# Fitting an antibody to the strands and helices of a GIY-YIG domain

A surface that mixes exposed backbone, charged side chains and nonpolar patches poses an awkward chemical problem. A binder gains by shielding the nonpolar groups from water, but must offer new partners to the polar groups it buries along the way. An antibody Fv faced such a surface on a GIY-YIG domain-containing protein from Bacteroidota. All structures and binding outcomes described here were computed, and none was measured experimentally.

Target sequence: MTYHVYVLHSEKFDKIYVGMTSDLERRVFAHNNLPKGWTKSFRPWKLIFSETFEEKAEALRREKALKSHQGRDFIRNHILHR

Starting antibody: VH: QVQLQESGPGLVKPSETLSLTCTVSGFPIDWGNLHWVRQAPGKGLEWLGVIYYDGRTKYNTPFTSRLTISVDTSKNQFSLKLSSVTAADTAVYYCARANHNAFDHWGQGTLVTVSS VL: EIVLTQSPDFQSVTPKEKVTITCRASQSVSSLLHWYQQKPDQSPKLLIKHVSESVSGIPSRFSGSGSGTDFTLTINSLEAEDAATYYCQQSHSLPLTFGQGTKLEIK

Here is the predicted structure of the unmutated complex.
């Protein structure tokens, strides 16, 4: 099973969302198009970063790291290039 | 500005270890995912492996017994060692940074020839 | 392992023509498909990421399309500087893999 850690950016609201999924295309579609969740309030979302992992535990550790203060600084300084 | 530069010996004898270093600037090496990719003369691109931000590595299947990728954060460098080389390992070796798992920055490449 | 098969292997083209290069994956790669240009004695250069997303500094004549298993890189008005080898690459699954390449030459 392949797992993806991903980062979405809402340019309109300058929001970052970090998540993990086994089906990246479907999950990004859901964030932009399907009901429920707080991410609906900040559409549209653009996928700005993803990483592929063979094991769920690896993906969960990376997701947690990217959700930290240091991870969000990394995203803004080196992924978004703001 | 992100820059990557490969360095190391251009000639390696069969059965010895190929050793290369990639020096990175403009990017915190301990937060990035850094890759090695090679290209045999006249051939296509072959992914060798990755080192993640936390030091974990993943290698392409043919290389799992021979390849070591490591990082030295104090020098902002990461390295490749490929043991027991043969002529089939003659290639240009690239280090690269992945963004979106796409390689948005590449070193200039270094040719390594395996020959007696 | 996901095999990417490009077509054609080689194409001789006239400036200002529209050129298409295809990449077919042995399994779905969703939208995790990227394109590179490589000129002789140079490193690859990222042209298009995530099937169709533009990359800063890349001319707008380069575009991408497709999904799942079938992808296309399009050069809408070829220029002489576009003579190069083009590679697709998938990032859906490890190991990361590249297509075998498509070489474009100018007539």
């Amino acid at each position: 099973m392949t797992y993806h850690v991903y980062v979405l950016h809402s340019e309109k609201f300058d929001k970052i969302y970090v998540g993990m999924t086994s089906d990246l295309e479907r999950r990004v579609f859901a964030h932009n198009n399907l009901p429920k969740g707080w991410t609906k309030s900040f559409r549209p979302w653009k996928l700005i970063f993803s990483e592929t992992f063979e094991e769920k535990a690896e993906a969960l550790r990376r997701e947690k790291a990217l959700k930290s203060h240091q991870g969000r600084d990394f995203i803004r300084n080196h992924i978004l290039h703001r | 500005q992100v820059q990557l530069q490969e360095s190391g010996p251009g000639l390696v004898k069969p059965s010895e270890t190929l050793s290369l270093t990639c020096t990175v600037s403009g990017f915190p090496i301990d937060w990035g995912n850094l890759h090695w990719v090679r290209q045999a003369p006249g051939k296509g691109l072959e992914w060798l492996g990755v080192i993640y931000y936390d030091g974990r590595t993943k290698y392409n299947t043919p290389f799992t017994s021979r390849l070591t990728i490591s990082v030295d954060t104090s020098k902002n460098q990461f390295s490749l060692k490929l043991s027991s080389v043969t002529a089939a390992d003659t290639a240009v070796y690239y280090c690269a940074r992945a963004n979106h798992n796409a390689f948005d920055h590449w070193g200039q490449g270094t040719l390594v020839t395996v020959s007696s | 392992e996901i095999v990417l098969t490009q077509s054609p292997d080689f194409q001789s083209v006239t400036p200002k023509e529209k050129v298409t290069i295809t990449c077919r994956a042995s399994q779905s790669v969703s939208s995790l498909l990227h394109w590179y240009q490589q000129k002789p004695d140079q490193s690859p250069k990222l042209l298009i990421k995530h099937v169709s997303e533009s990359v800063s500094g890349i001319p707008s004549r380069f575009s991408g399309s497709g999904s799942g298993t079938d992808f296309t890189l399009t050069i809408n008005s070829l220029e002489a500087e576009d003579a190069a080898t083009y590679y697709c690459q998938q990032s859906h699954s490890l190991p990361l893999t590249f297509g075998q390449g498509t070489k474009l030459e100018i007539k």

Residues are numbered sequentially along each chain, without an antibody numbering scheme.

In the starting model, heavy-chain H100 and N101 of CDR-H3 lay along the target strand running from L47 to F53. CDR-H1 met the target's helices, with heavy-chain F27, P28 and W31 gathered around target F74. CDR-H2 faced target F53 and the charged residues beyond it, while the light chain touched the strand and its surroundings. A script chose the mutations, and each mutant was built from and compared with the best design so far, called the incumbent.

## The target strand and its neighboring helices

The first mutant combined heavy-chain N101S with light-chain H92Y and came out about level in the prediction, so the starting design remained the incumbent. The asparagine had rested against target E51 and hydrogen-bonded to T52, whereas the serine bonded to the backbone and side chain of target S50. The tyrosine lay against target H4 as the histidine had, and heavy-chain H100 lost contact with target F49. The gains and losses may have roughly cancelled.

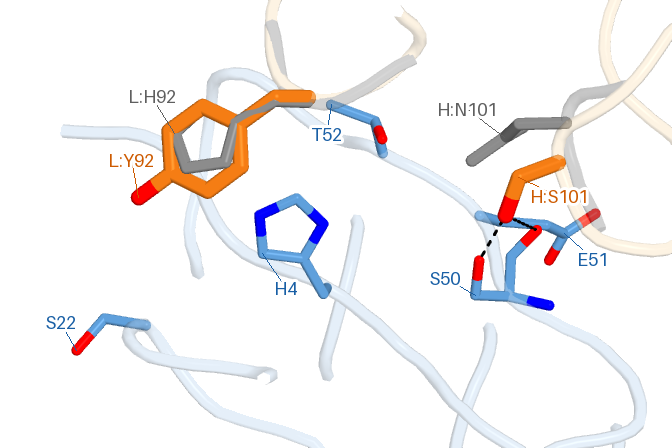
Heavy-chain N101S and light-chain H92Y near target H4, S50, E51 and T52, with old side chains in gray, new ones in orange and target residues in blue. Here and below, any dashes link polar atoms that lie close in one sampled model; only those that persist from model to model count as bonds in the text.

Heavy-chain P28T, Y52I and K58N together gave a poorer predicted binder. The proline had touched target F74 and H78, the tyrosine had bonded to the backbone of target T52 while leaning on F53, and the lysine had formed salt bridges with target E54 and E58. The mutant could not be placed reliably on the target, so the loss of these interactions was only a plausible cause.

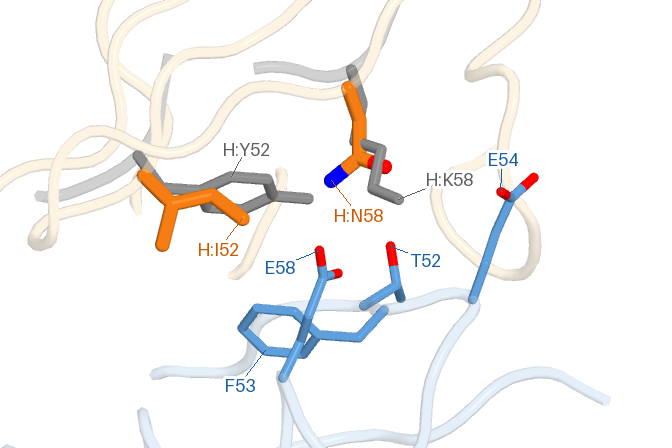
Heavy-chain Y52I and K58N beside target T52, F53, E54 and E58.

With heavy-chain W31Y and Y53E, the modelled interaction got weaker. The tryptophan had spread across target A65, Q70, G71 and F74, and the original tyrosine had covered target R62 and A65 while bonding to the backbone of R61. No dependable arrangement emerged for the mutant. A smaller ring and a carboxylate might have covered this helical surface less well, despite the target arginines nearby.

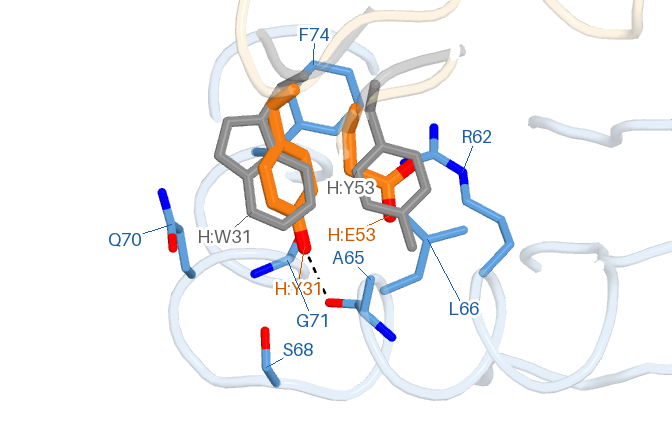
Heavy-chain W31Y and Y53E with target R62, A65, Q70, G71 and F74.

The mutant carrying heavy-chain Y52W and N101Y came out behind in the prediction. Both original residues had hydrogen-bonded to target T52, and both replacements were bulkier. Crowding along the strand was a possible explanation, although the new geometry was too uncertain to show it.

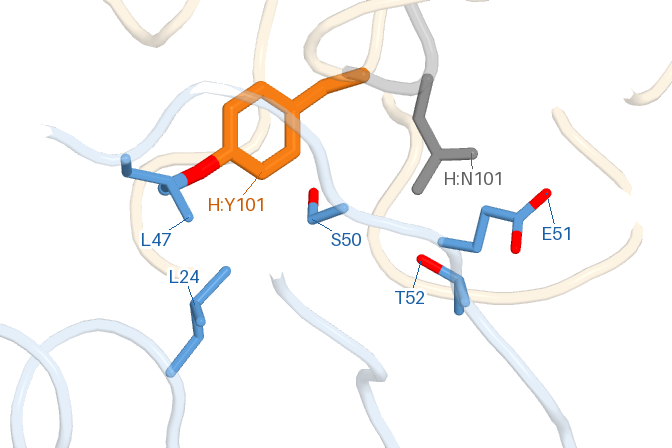
Heavy-chain N101Y near target L47, S50, E51 and T52.

## The charged surface opposite CDR-H2

Heavy-chain N33S and K58R produced a far better predicted binder, which became the incumbent. The serine kept the hydrogen bond that asparagine had made to target E51. The arginine preserved the lysine's salt bridges to target E54 and E58 and also reached E55. Its broad guanidinium group may have suited this cluster of carboxylates, but its contribution could not be separated from the serine's.

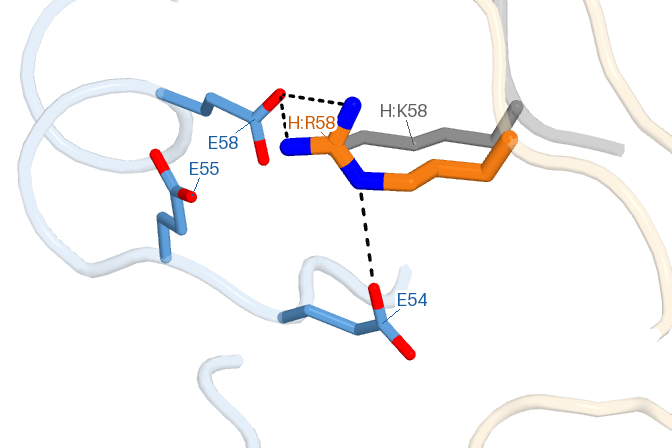
Heavy-chain K58R with target E54, E55 and E58.

Heavy-chain P28Y, Y53E and R56Y were expected to reduce affinity sharply. In the incumbent, the proline sat against target F74 and H78, the tyrosine covered target R62 and A65, and the arginine lay near the like charge of target R61. Any relief of that repulsion was perhaps outweighed by disturbed packing on the helices, though the model gave no trustworthy placement for this mutant.

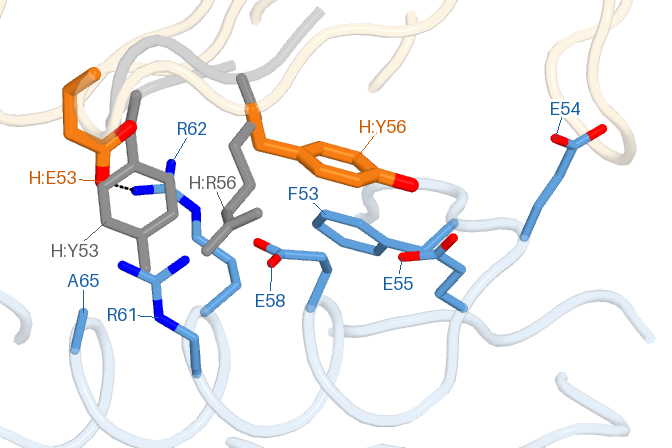
Heavy-chain R56Y and Y53E near target F53, E58, R61, R62 and A65.

## CDR-H3 and the nonpolar end of the strand

Pairing the heavy-chain reversion S33N with heavy-chain H100M made the modelled interaction much weaker. Asparagine, like serine, bonded to target E51. The histidine had touched target I48 and bonded to its backbone, while the methionine lay along target L47 through S50 and made a main-chain hydrogen bond with S50. Heavy-chain R56 also gained a salt bridge to target E58, and heavy-chain N101 a hydrogen bond to target T52. These contacts did not explain so large a decline.

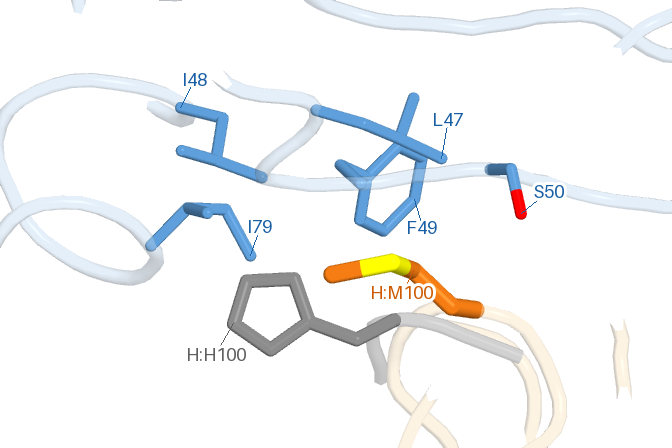
Heavy-chain H100M beside target L47, I48, F49 and S50.

The combination of heavy-chain N99F and light-chain S30G came out ahead in the prediction, and both mutations were carried forward. The asparagine had only grazed target I48, F49 and I79, whereas the phenylalanine settled against F49 and I79. Heavy-chain H100 and N101 gained hydrogen bonds to target S50, with the histidine releasing the backbone of target I48. The glycine gave up the serine's bond to target E25, heavy-chain S33 lost its bond to target E51, and light-chain H50 left target L47. Nonpolar burial and the rearranged strand bonds probably outweighed these losses.

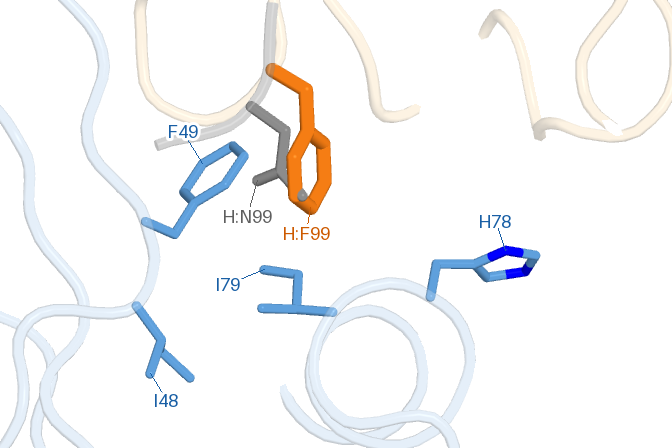
Heavy-chain N99F among target I48, F49, H78 and I79.

Heavy-chain D54Y and H100Y, together with light-chain L94H, were predicted to be very harmful. The aspartate had scarcely reached target R61, and the leucine had rested on target E54. Heavy-chain H100 had been more closely engaged, covering target L47 through F49 and hydrogen-bonding to S50. A larger ring may not have fitted there, but without a reliable model of the complex the cause stayed open.

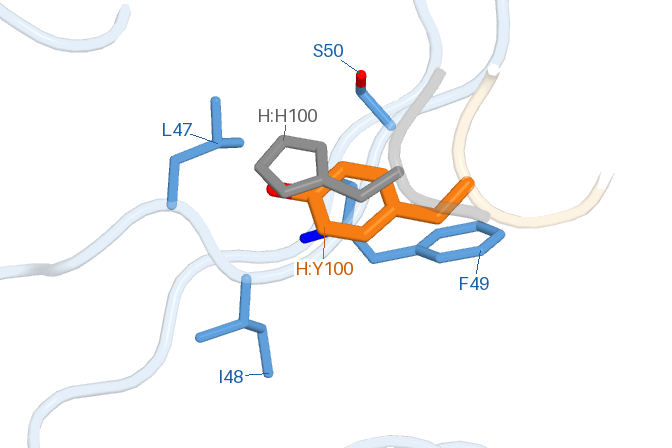
Heavy-chain H100Y beside target L47, I48, F49 and S50.

## CDR-H2 and CDR-L3 around target T52 and F53

Heavy-chain D54G and R56L, together with light-chain S93M, were expected to enhance affinity, and this mutant became the incumbent. The arginine had held a positive charge near target R61, whereas the leucine nestled against target F53 and E58. The glycine made no lasting contact, and the methionine lost the serine's hydrogen bond to target T2. Neighboring light-chain H92 now touched target T2 and bonded to it through its own backbone, while heavy-chain Y53 lost its bond to the backbone of target R61. Trading repulsion for packing was a reasonable explanation, though the leucine was not tested alone.

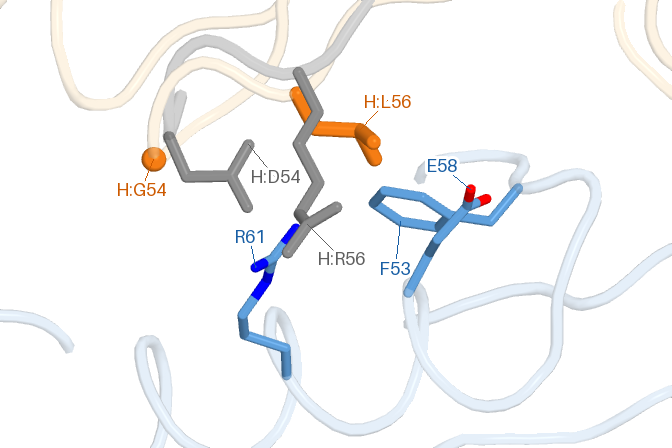
Heavy-chain R56L and D54G with target F53, E58 and R61.

A mutant bearing heavy-chain W31F, Y52R and L56K fell behind in the prediction. Phenylalanine reached the same target residues as tryptophan. The arginine gained salt bridges to target E54 and E58 but lacked the tyrosine's bond to the backbone of target T52, and the lysine touched target E58 without covering F53. Heavy-chain N101 also lost hydrogen bonds to target S50 and T52. The added charge pairs apparently did not make up for a looser fit along the strand.

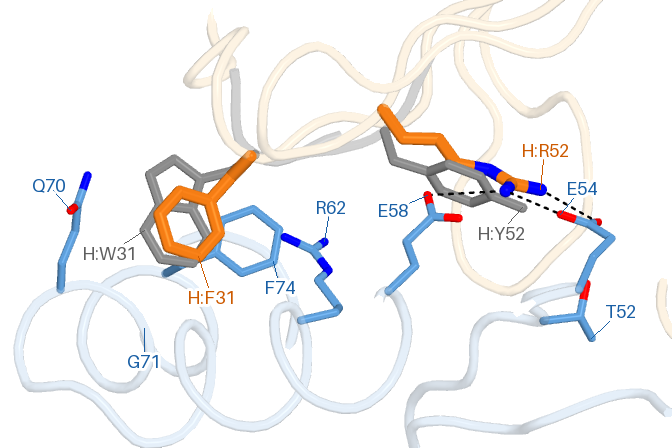
Heavy-chain W31F and Y52R near target T52, E54, E58, R62 and F74.

When heavy-chain L56K was instead paired with light-chain H92D, the modelled interaction got weaker. The lysine again missed target F53, and the aspartate lost the histidine's packing and backbone bond with target T2. Heavy-chain R58 gained a salt bridge to target E55, as it had in the preceding mutant, so that bridge was no guarantee of improvement. Both results were consistent with a preference for leucine beside target F53, without proving it.

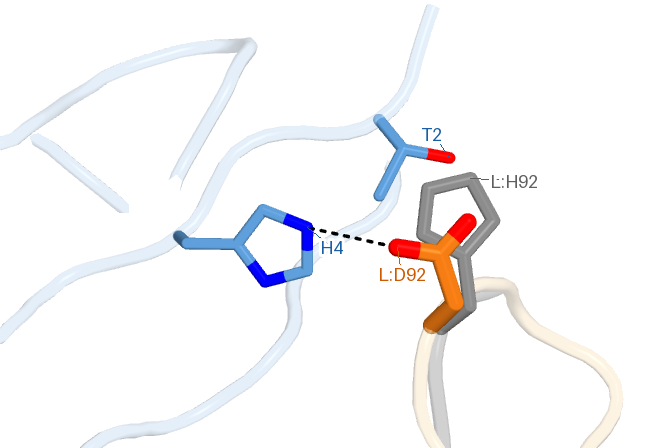
Light-chain H92D beside target T2 and H4.

Heavy-chain Y52L with light-chain M93T made a far poorer predicted binder. Threonine, like methionine, only brushed target T2 and T52. The leucine still touched target F53 but had no hydroxyl to offer the backbone of T52. Heavy-chain L56 also slipped off target F53, and main-chain bonds disappeared between heavy-chain N101 and target S50 and between light-chain H92 and target T2. The tyrosine may therefore have helped position several loops at once.

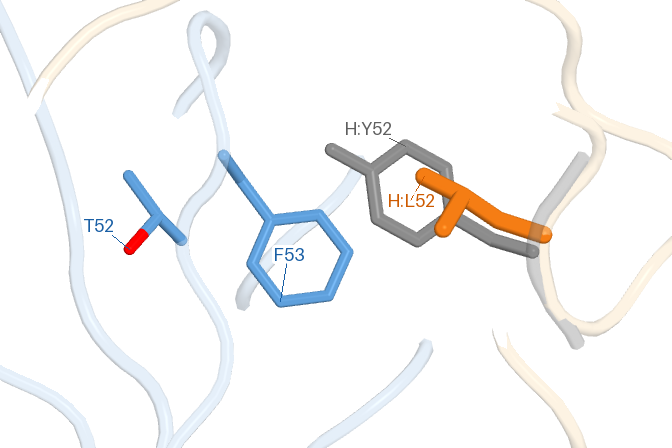
Heavy-chain Y52L with target T52 and F53.

## The aromatic patches at target F49 and F74

Introducing heavy-chain F99D with light-chain H92N and M93S was expected to reduce affinity greatly. The aspartate lost the ring's packing against target F49 and I79, and adjacent heavy-chain H100 lost its contacts with target S50. The asparagine gave up the histidine's hold on target T2, while the serine stayed as peripheral as the methionine. New contacts elsewhere, including heavy-chain F27 with target H78, did not compensate. A carboxylate beside a nonpolar patch was a likely liability, though the light-chain mutations may have shared the blame.

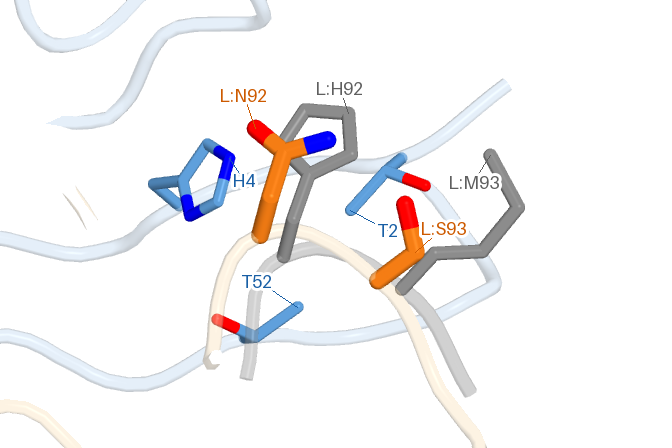
Light-chain H92N and M93S near target T2, H4 and T52.

With heavy-chain W31F, H100I and N101H, the design came out far behind in the prediction. The tryptophan had covered target A65, L66, Q70, G71 and F74, and the original CDR-H3 pair had hydrogen-bonded to the strand around target S50. The mutant's position on the target was unresolved. Because phenylalanine had earlier preserved the tryptophan's contacts, suspicion fell tentatively on the CDR-H3 mutations, although W31F could not be cleared.

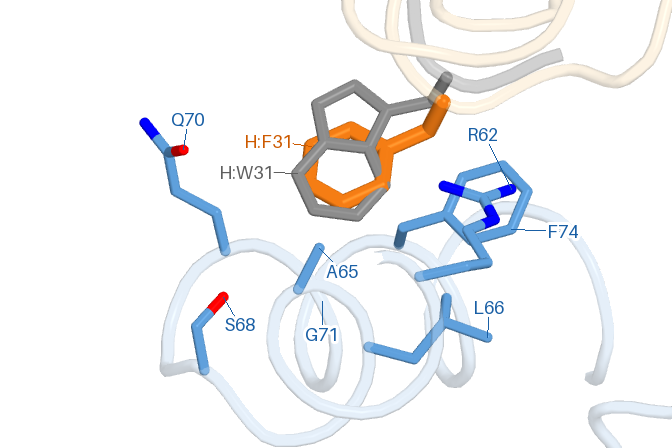
Heavy-chain W31F among target R62, A65, L66, Q70, G71 and F74.

## The interface as a whole

The best design carried heavy-chain N33S, D54G, R56L, K58R and N99F with light-chain S30G and S93M. It was a far better predicted binder than the starting antibody, and its interface was modelled with confidence.

Final antibody: VH: QVQLQESGPGLVKPSETLSLTCTVSGFPIDWGSLHWVRQAPGKGLEWLGVIYYGGLTRYNTPFTSRLTISVDTSKNQFSLKLSSVTAADTAVYYCARAFHNAFDHWGQGTLVTVSS VL: EIVLTQSPDFQSVTPKEKVTITCRASQSVGSLLHWYQQKPDQSPKLLIKHVSESVSGIPSRFSGSGSGTDFTLTINSLEAEDAATYYCQQSHMLPLTFGQGTKLEIK

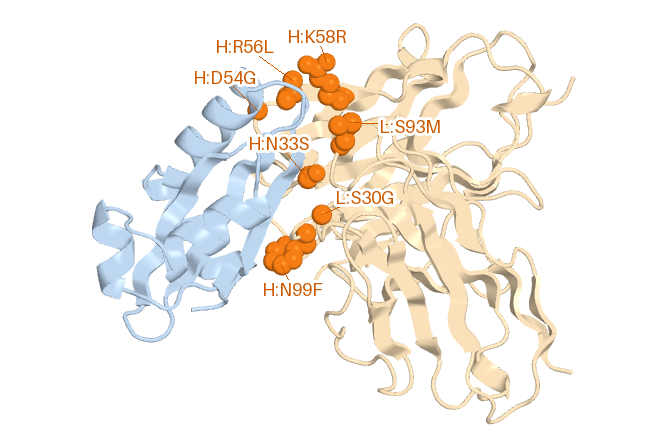
The whole final complex, with the target in pale blue, the antibody in pale orange and side chains that differ from the start as orange spheres.

Because mutations always came in groups, the preferences of single positions remained inferences. Along the target strand, the predictions favored well-placed hydrogen bonds, from heavy-chain H100 and N101 to target S50 and from heavy-chain Y52 to the backbone of target T52. Serine appeared tolerable at heavy-chain position 101, whereas rings there occurred only in poorer mutants. Light-chain position 92, near target T2 and H4, seemed to suit histidine or tyrosine better than aspartate or asparagine.

Around these bonds, the predictions favored nonpolar cover: heavy-chain F27, P28, W31 and Y53 on the helices, phenylalanine at heavy-chain position 99 against target F49 and I79, and leucine at heavy-chain position 56 against target F53. Positive charge appeared best placed at heavy-chain position 58, where arginine, introduced alongside heavy-chain S33, faced target E54 and E58.

The predictions disfavored combinations that put acids at heavy-chain positions 53 or 99, put positive charge at heavy-chain positions 52 or 56, or replaced heavy-chain P28, W31, Y52 or H100. Above all, they favored a binder that covered the nonpolar patches while keeping its hydrogen bonds to the strand.